Designing a minibinder against ribosomal protein L25p

The target is LSU ribosomal protein L25p, from a hydrothermal vent metagenome.

Target sequence: MIQEYQLHPVHGDVIHVDLRVAVPGQVTNYLVPVKTTGTPKGLKNKGVLMIQKKRVKVRGAIEDIPTNFTLNVTDLDRDDSILVRDMEVPANCRLMDRADVAVVGVIKAK

Starting binder: GIRLELIDREGNHFTFRIRYGDYSFRVDVEYIEDDAPIITNDPDDDEANKILKEIVDEIIEKVKRLLNQ

In silico complex, binder last:
């Protein structure tokens, strides 16, 4: 993943004099997709998984950013959710979304 | 009230548009035979989440009817 500014360095004039290319390993925000794995026990045929955030905003250097977050939903019961604060992230990254926002939840249908 | 319109289908993957007054958003439904269906709304804001929770039963019922055709 590359910042828009980094993707188009200034080429009109003496580029190195203008604004110089961004430093490799520059920390910025990335949108990282969320995936789920497993099946909620006890609600297999009666529950519905709601993916309430398809992507989460992660701040870090591009080499530290995961390709995706995979959330195991096996232990979720009816009306349980995985919040942003419940997610595990590499130590060199930070989640920038609000901590109390639900990422995935289970609700009962019918 | 709330209007639900099927706008795309690919096998067991359904895309609906949900309209409520001037507000609209998309919902993707993945129906899984032996597993809980997965529903995702876009955008992921609080208003879409509230509306979706109110009509999830209608969405799933419509998906099941389409699968029986």
């Amino acid at each position: 993943m590359i910042q828009e500014y980094q993707l188009h360095p200034v080429h009109g004039d003496v580029i190195h004099v203008d604004l110089r290319v961004a430093v490799p390993g520059q920390v910025t925000n990335y949108l990282v997709p969320v995936k789920t794995t497993g099946t909620p026990k006890g609600l297999k045929n009666k529950g519905v998984l709601m993916i309430q955030k398809k992507r989460v905003k992660v701040r870090g250097a591009i080499e530290d950013i995961p390709t995706n977050f995979t959330l195991n939903v096996t232990d979720l019961d009816r009306d349980d959710s995985i919040l942003v604060r419940d997610m595990e992230v590499p130590a060199n990254c930070r989640l920038m979304d609000r901590a109390d926002v639900a990422v995935v939840g289970v609700i009962k249908a019918k | 009230g709330i209007r639900l319109e099927l706008i795309d289908r690919e096998g067991n993957h359904f895309t609906f548009r949900i309209r409520y007054g001037d507000y609209s958003f998309r919902v993707d439904v993945e129906y899984i035979e032996d597993d809980a269906p997965i529903i995702t709304n876009d955008p992921d804001d609080d208003e879409a989440n509230k509306i979706l929770k109110e009509i999830v039963d209608e969405i799933i019922e419509k998906v099941k009817r389409l699968l029986n055709q």

All structures and binding effects here are computed predictions, and none is measured.

Problem 1. Does P43S improve the starting binder's predicted fit to the target?

Solution. Yes, predicted binding improves greatly, and this variant becomes the incumbent, the design each step builds on and is compared with. Neither residue at this loop position makes steady target contact. Nearby, binder N41 gains a backbone hydrogen bond with target I51, D42 a salt bridge with target K54, and A36 a contact with target L43, while D35 leaves target T39. Removing the rigid proline may let the loop and the preceding strand settle against the target.

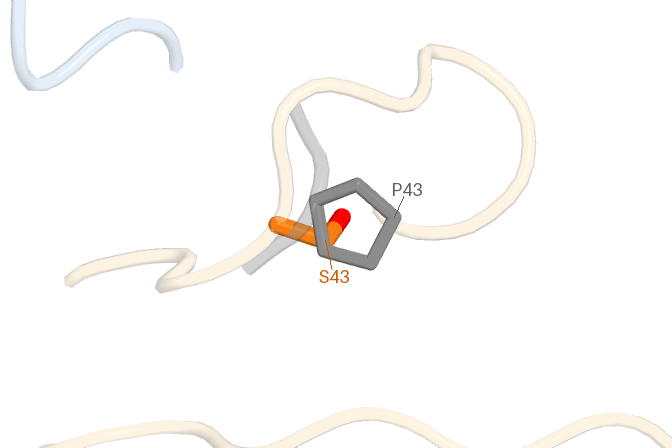
P43S, with no target residue near enough to draw; close-ups show old side chains in gray, new ones in orange and target residues in blue. Here and below, any dashes link polar atoms that lie close in one sampled model; a bond that most other predictions lack is treated as absent in the text.

Problem 2. Does N41Y/D42W reduce predicted binding?

Solution. Yes, drastically, and the incumbent stays. Binder N41, at the end of the fourth strand, pairs with the backbone of target I51, and D42, in the following loop, bridges to target K54. The variant cannot be placed reliably on the target. Aromatic rings may crowd this polar corner, but neither replacement can be blamed separately.

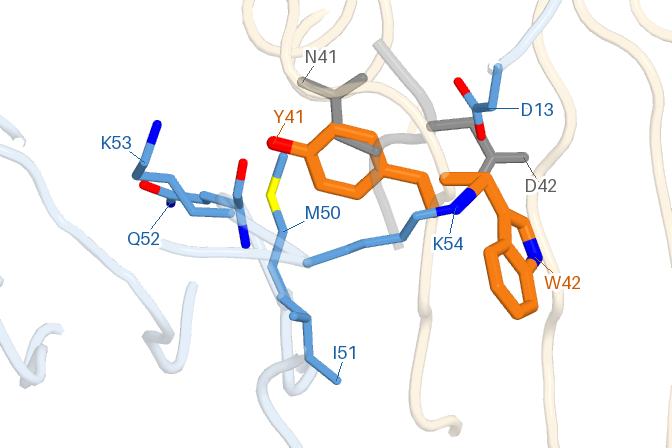
N41Y/D42W with target D13, M50, I51, Q52, K53 and K54.

Problem 3. Give a verdict on N41K: tighter, looser or the same predicted binding?

Solution. Much looser, so it is dropped. The incumbent's backbone bond to target I51 gives way to an uncertain binding arrangement. Lysine has the same backbone, so the side chain evidently matters: a long, positive one may suit the neighbourhood of target K53 and K54 poorly.

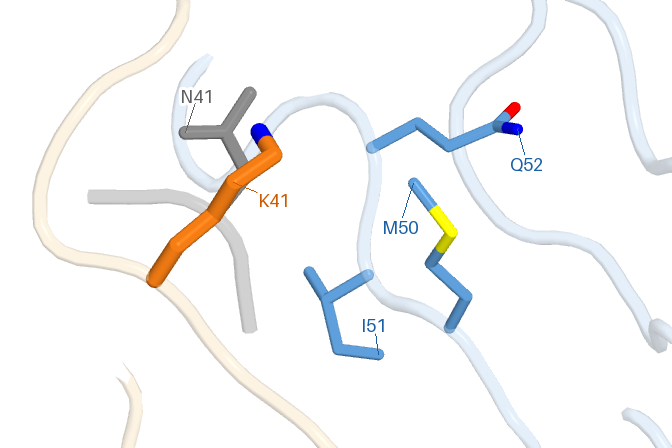
N41K with target M50, I51 and Q52.

Problem 4. Does I39V push predicted affinity up or down?

Solution. Neither, it seems, and the incumbent stands. Like isoleucine, valine in this binder strand rests against target V48 and keeps the backbone hydrogen bonds with target L49 and I51. Both are branched, hydrophobic residues well suited to strands, and the missing methyl group appears dispensable.

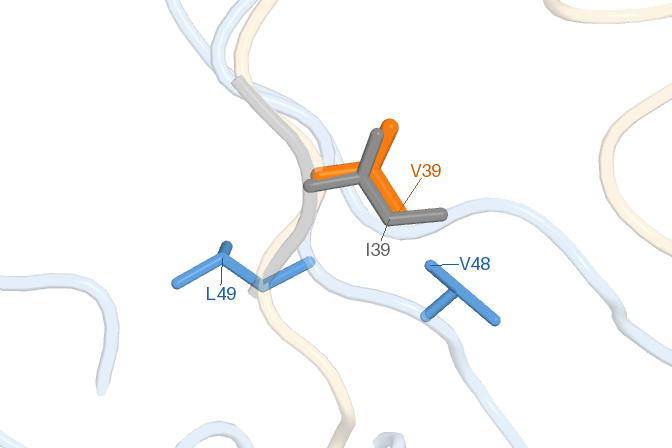
I39V with target V48 and L49.

Problem 5. Going by the prediction, is D42H worth synthesizing for tighter binding?

Solution. No, it probably binds worse, and it is set aside. The binder loop's salt bridge with target K54 becomes a hydrogen bond. Histidine still reaches the lysine but lacks a negative charge, which suggests that the charge itself is useful.

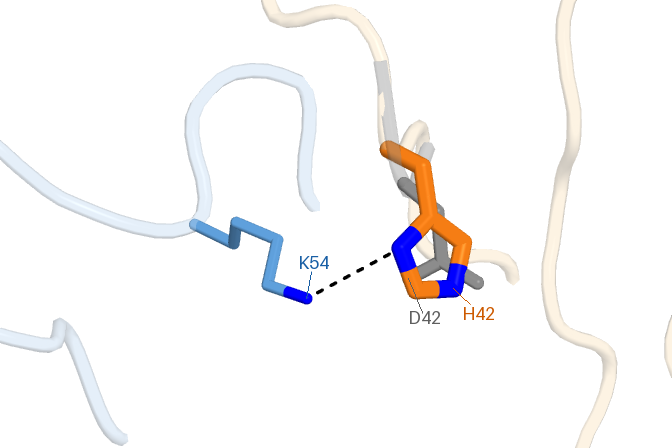
D42H with target K54.

Problem 6. Does A36S/E61D improve the modelled fit at the interface?

Solution. Yes, predicted binding improves, and both replacements enter the incumbent. Binder residue 36, at the start of the fourth strand, touches target L43 before and after, while helix residue 61 has no steady target contact in either form. Binder P37 loses its backbone bond with target L49, and binder K53 and V56 leave target M50 and V48, respectively. These contacts do not explain the gain, and neither replacement can claim it alone.

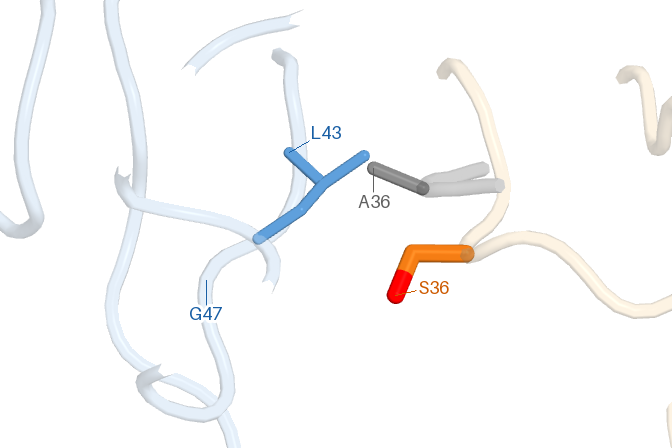
A36S with target L43 and G47.

Problem 7. Does L52F reduce predicted binding?

Solution. Yes, severely, so leucine stays. L52 in the binder's helix lies against target M50, whereas the phenylalanine variant has no dependable placement. Both side chains are hydrophobic, so the likely trouble is a larger, rigid ring in a space that suits leucine.

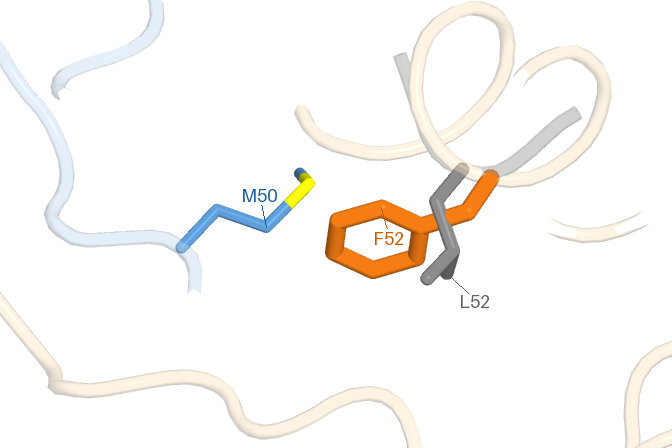
L52F, laid onto the earlier design's pose, with target M50.

Problem 8. What is the verdict on D46E: predicted to be tighter, looser or the same?

Solution. About the same, and the incumbent is unchanged. The aspartate, early in the binder's helix, only grazes target Q52 and V101, and the longer glutamate only grazes target R98. The charge is preserved and no firm contact forms.

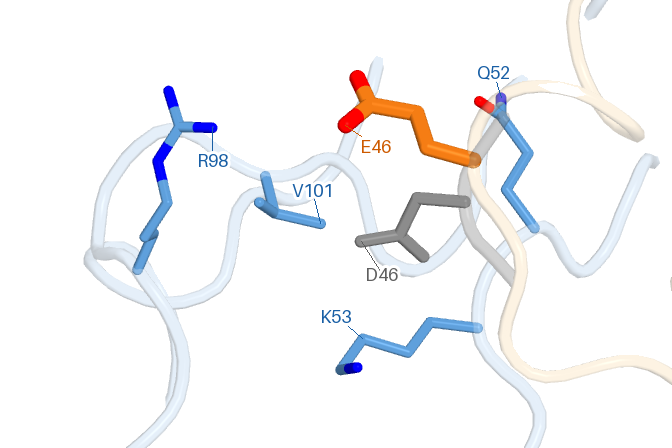
D46E with target Q52, K53, R98 and V101.

Problem 9. Would you expect I38R/L52F to move affinity up or down?

Solution. Far down in the prediction, and the pair is discarded. In the incumbent, strand residue I38 meets target L49 and I51, and helix residue L52 meets target M50. The variant's position on the target is unresolved. Arginine seems a poor partner for that hydrophobic patch, but L52F does similar damage alone, so this step cannot establish the cost of I38R.

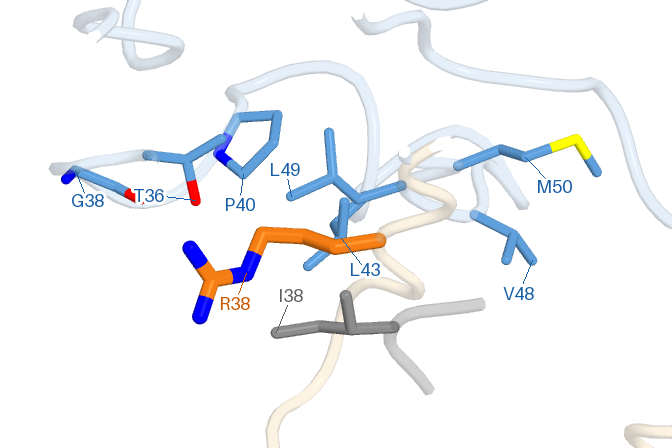
I38R, laid onto the earlier design's pose, with target T36, G38, P40, L43, V48, L49 and M50.

Problem 10. Is N41L/D42G a promising variant to make for tighter binding?

Solution. No, it is predicted to bind far worse and is not kept. Binder L41 retains the backbone bond with target I51 but loses asparagine's contact with target Q52. Glycine at 42 gives up the salt bridge with target K54. Binder V56 gains a contact with target I107, apparently too little to make up for the polar residues.

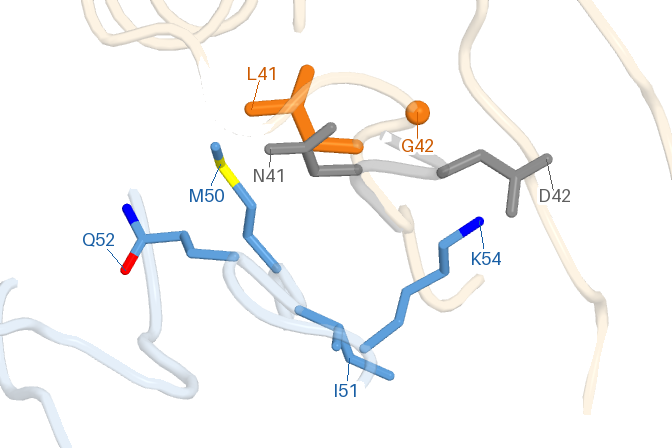
N41L/D42G with target M50, I51, Q52 and K54.

Problem 11. Does N41D/D42N improve predicted complementarity with the target?

Solution. No, predicted binding worsens sharply, and the incumbent remains. Binder residue 41 again keeps its backbone bond with target I51 and loses target Q52. Residue 42 trades its salt bridge with target K54 for a hydrogen bond, and binder N49 loses its bond to the backbone of target Q52. The swap preserves net charge and roughly preserves size, so where the amide and the acid sit seems to matter.

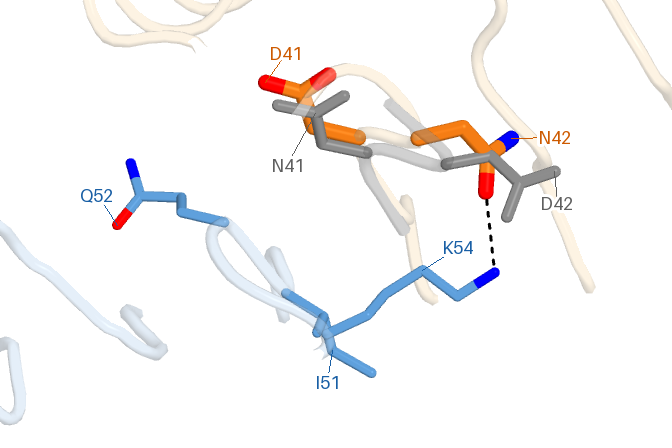
N41D/D42N with target I51, Q52 and K54.

Problem 12. Does S36A/P37A weaken modelled binding?

Solution. No, predicted binding holds, and the incumbent is retained. Binder A37 exchanges proline's contact with target V48 for backbone bonds with target G47 and L49; unlike proline, alanine has a backbone NH to donate. Binder D35, D42 and V56 also gain contacts. However, residue 36 now only brushes target L43, and binder K53 leaves target I107. Gains and losses may cancel.

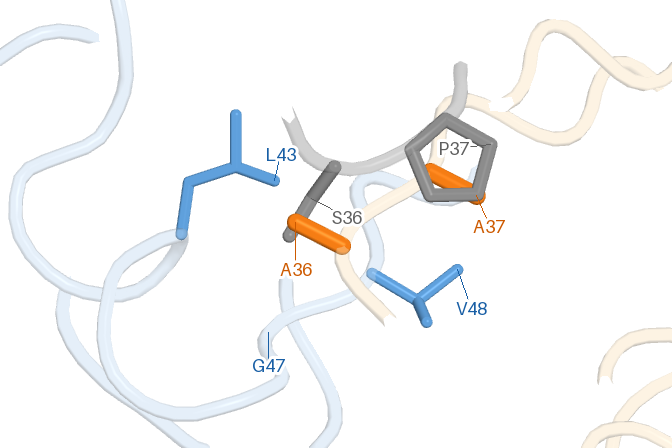
S36A/P37A with target L43, G47 and V48.

Problem 13. Tighter, looser or the same: what is predicted for P37A/D46E?

Solution. Tighter, and both replacements join the incumbent. Binder A37 again trades contact with target V48 for backbone bonds with target G47 and L49, while E46 rests on target V101, which aspartate only skims. Binder D34 and S36 gain hydrogen bonds to the backbone of target K46, and D35 touches that residue, although binder K53 leaves target I107. D46E alone changes little, so extended strand pairing is a plausible explanation, but the credit belongs to the pair.

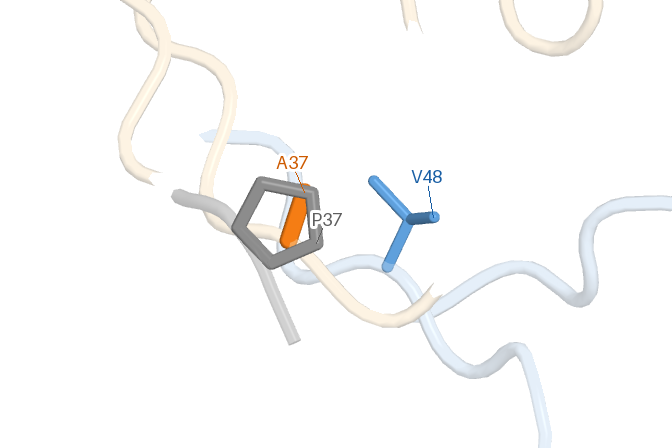
P37A with target V48.

Problem 14. In your opinion, does S36A/T40D raise or lower predicted affinity?

Solution. It lowers it greatly, and the pair is rejected. Without its hydroxyl, binder residue 36 still touches target L43 but loses hydrogen bonds to the backbone of target K46 and G47. Strand residue D40 keeps threonine's contacts with target I51 and K54 and adds a salt bridge to the latter. Yet binder D34, A37 and N41 lose links to target K46, G47 and Q52, respectively. The lost hydroxyl, or an acid that favors strands less than threonine does, could be responsible.

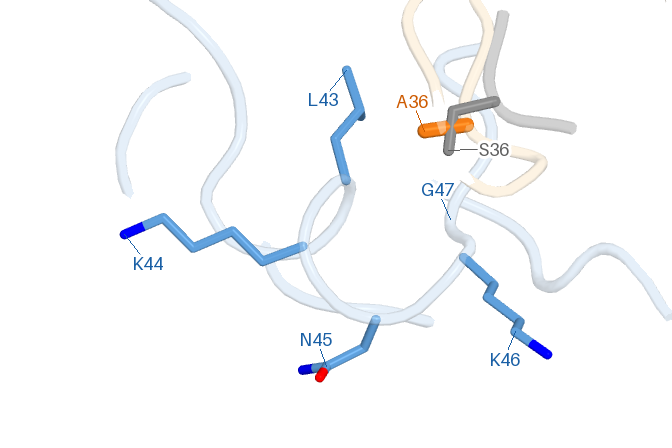
S36A with target L43, K44, N45, K46 and G47.

Problem 15. Is I39L worth synthesizing if the goal is tighter binding?

Solution. Probably not, since predicted binding looks unchanged, and isoleucine stays. Leucine keeps the contact with target V48 and the backbone bonds with target L49 and I51. It loses target M50, which binder K53 now touches. As with valine, a similar aliphatic side chain seems sufficient.

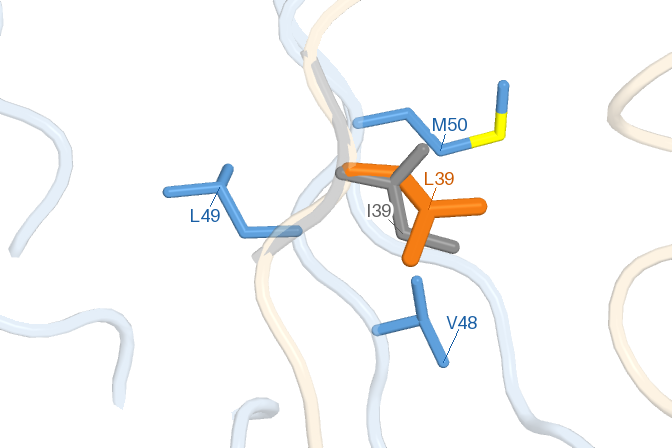
I39L with target V48, L49 and M50.

Problem 16. Does I38F/S43W give a better modelled interface?

Solution. No, predicted binding is far worse, and the incumbent carries on. Binder F38 keeps the contacts with target L43 and L49 and adds target P40. In the loop, serine's faint contact with target R55 disappears with tryptophan. Binder D44 bridges to target K53 but approaches the like-charged target D97, and binder D34, I39 and N41 lose links to target K46, M50 and Q52, respectively. Either bulky ring may be shifting the strand.

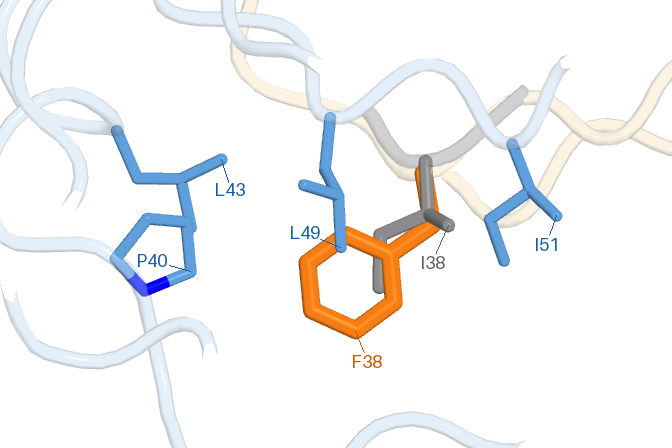
I38F with target P40, L43, L49 and I51.

Problem 17. Is D28E expected to reduce binding?

Solution. No, predicted binding holds steady, and the replacement is not adopted. Aspartate in the binder's third strand hardly reaches target K54, while the longer glutamate forms a salt bridge with it. That lysine already pairs with binder D42, so another partner may add little.

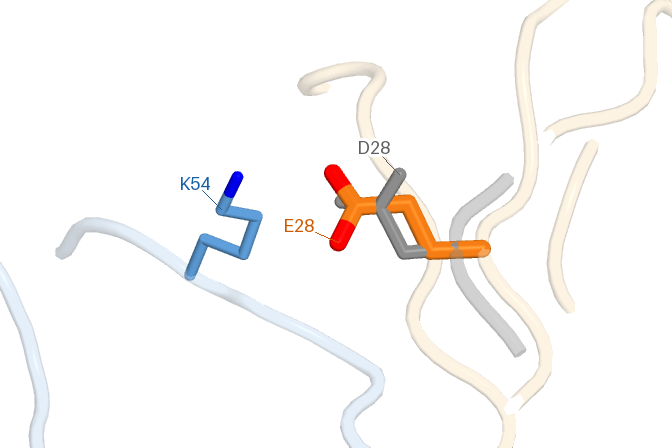
D28E with target K54.

Problem 18. Give a verdict on I38V/V56M: is predicted binding tighter, looser or the same?

Solution. Much the same, so the incumbent stays. Binder V38 keeps target L49 and exchanges target L43 for I51. In the helix, M56 keeps target I107 and also reaches target V48. Binder K53 gains target M50 and I107 as binder I39 leaves target M50. Hydrophobic contact seems to be redistributed without net benefit.

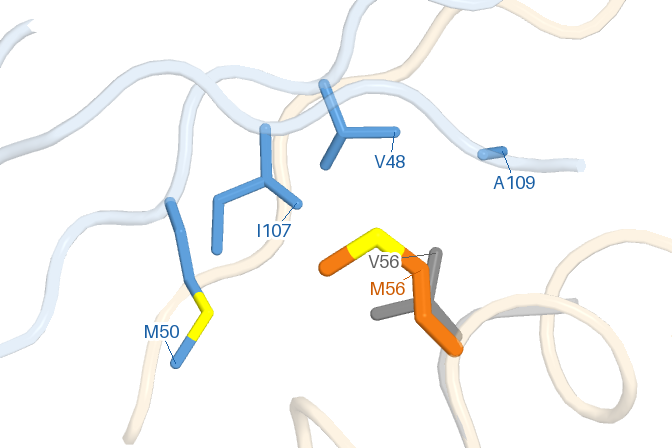
V56M with target V48, M50, I107 and A109.

Problem 19. Does I7V/D57G send modelled affinity up or down?

Solution. Neither, apparently, and the incumbent is kept. Binder residue 7, in the first strand, has no steady target contact either way. Helix residue D57 touches target K110 and bonds to its backbone, while glycine merely grazes target A109. Binder V56 gains target A109, and binder D34 and S36 lose their bonds to target K46. These peripheral links appear expendable in this combination.

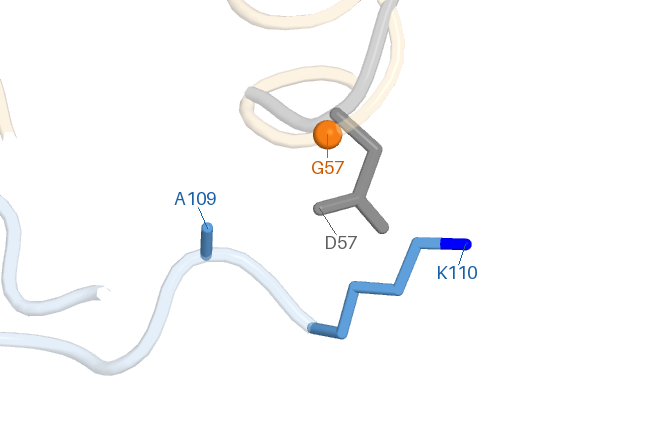
D57G with target A109 and K110.

The best design is the incumbent from step 13, carrying A36S/P37A/P43S/D46E/E61D. It is predicted to bind far better than the starting binder, and its interface is modelled with confidence.

Final binder: GIRLELIDREGNHFTFRIRYGDYSFRVDVEYIEDDSAIITNDSDDEEANKILKEIVDEIIDKVKRLLNQ

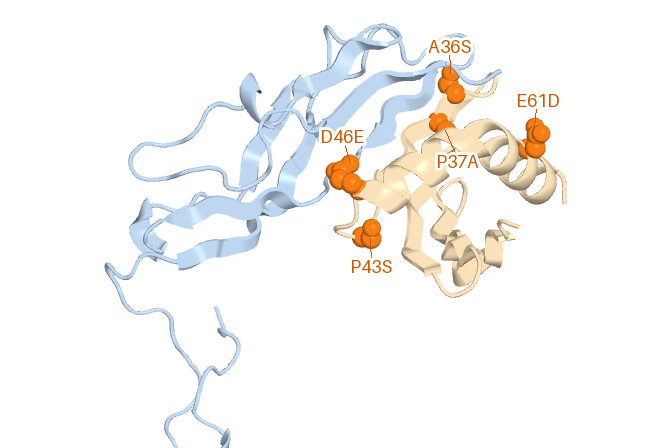
The final complex, with the target in pale blue, the binder in pale orange and side chains that differ from the start as orange spheres.

The predictions favor a binder strand, residues 36 to 41, that pairs with the target's backbone from G47 to I51. Serine at 36 and alanine at 37 serve well together, though each arrives with another replacement. Binder positions 38 and 39 suit aliphatic side chains facing target L43, V48, L49 and M50, with some freedom at 39 among isoleucine, valine and leucine. In the helix, the predictions favor leucine at 52 against target M50 and a hydrophobic residue at 56 against target I107.

Where the binder's strand ends, the predictions favor asparagine at 41 beside target Q52, aspartate at 42 paired with target K54, and serine over proline at 43. They argue against lysine at 41, removing the charge at 42 and phenylalanine at 52. Aromatic rings at 38 and 41 to 43, and aspartate at 40, also warrant caution, although they appear only in paired replacements. An added salt bridge or hydrophobic contact does not by itself promise tighter predicted binding, especially if the strand pairing suffers.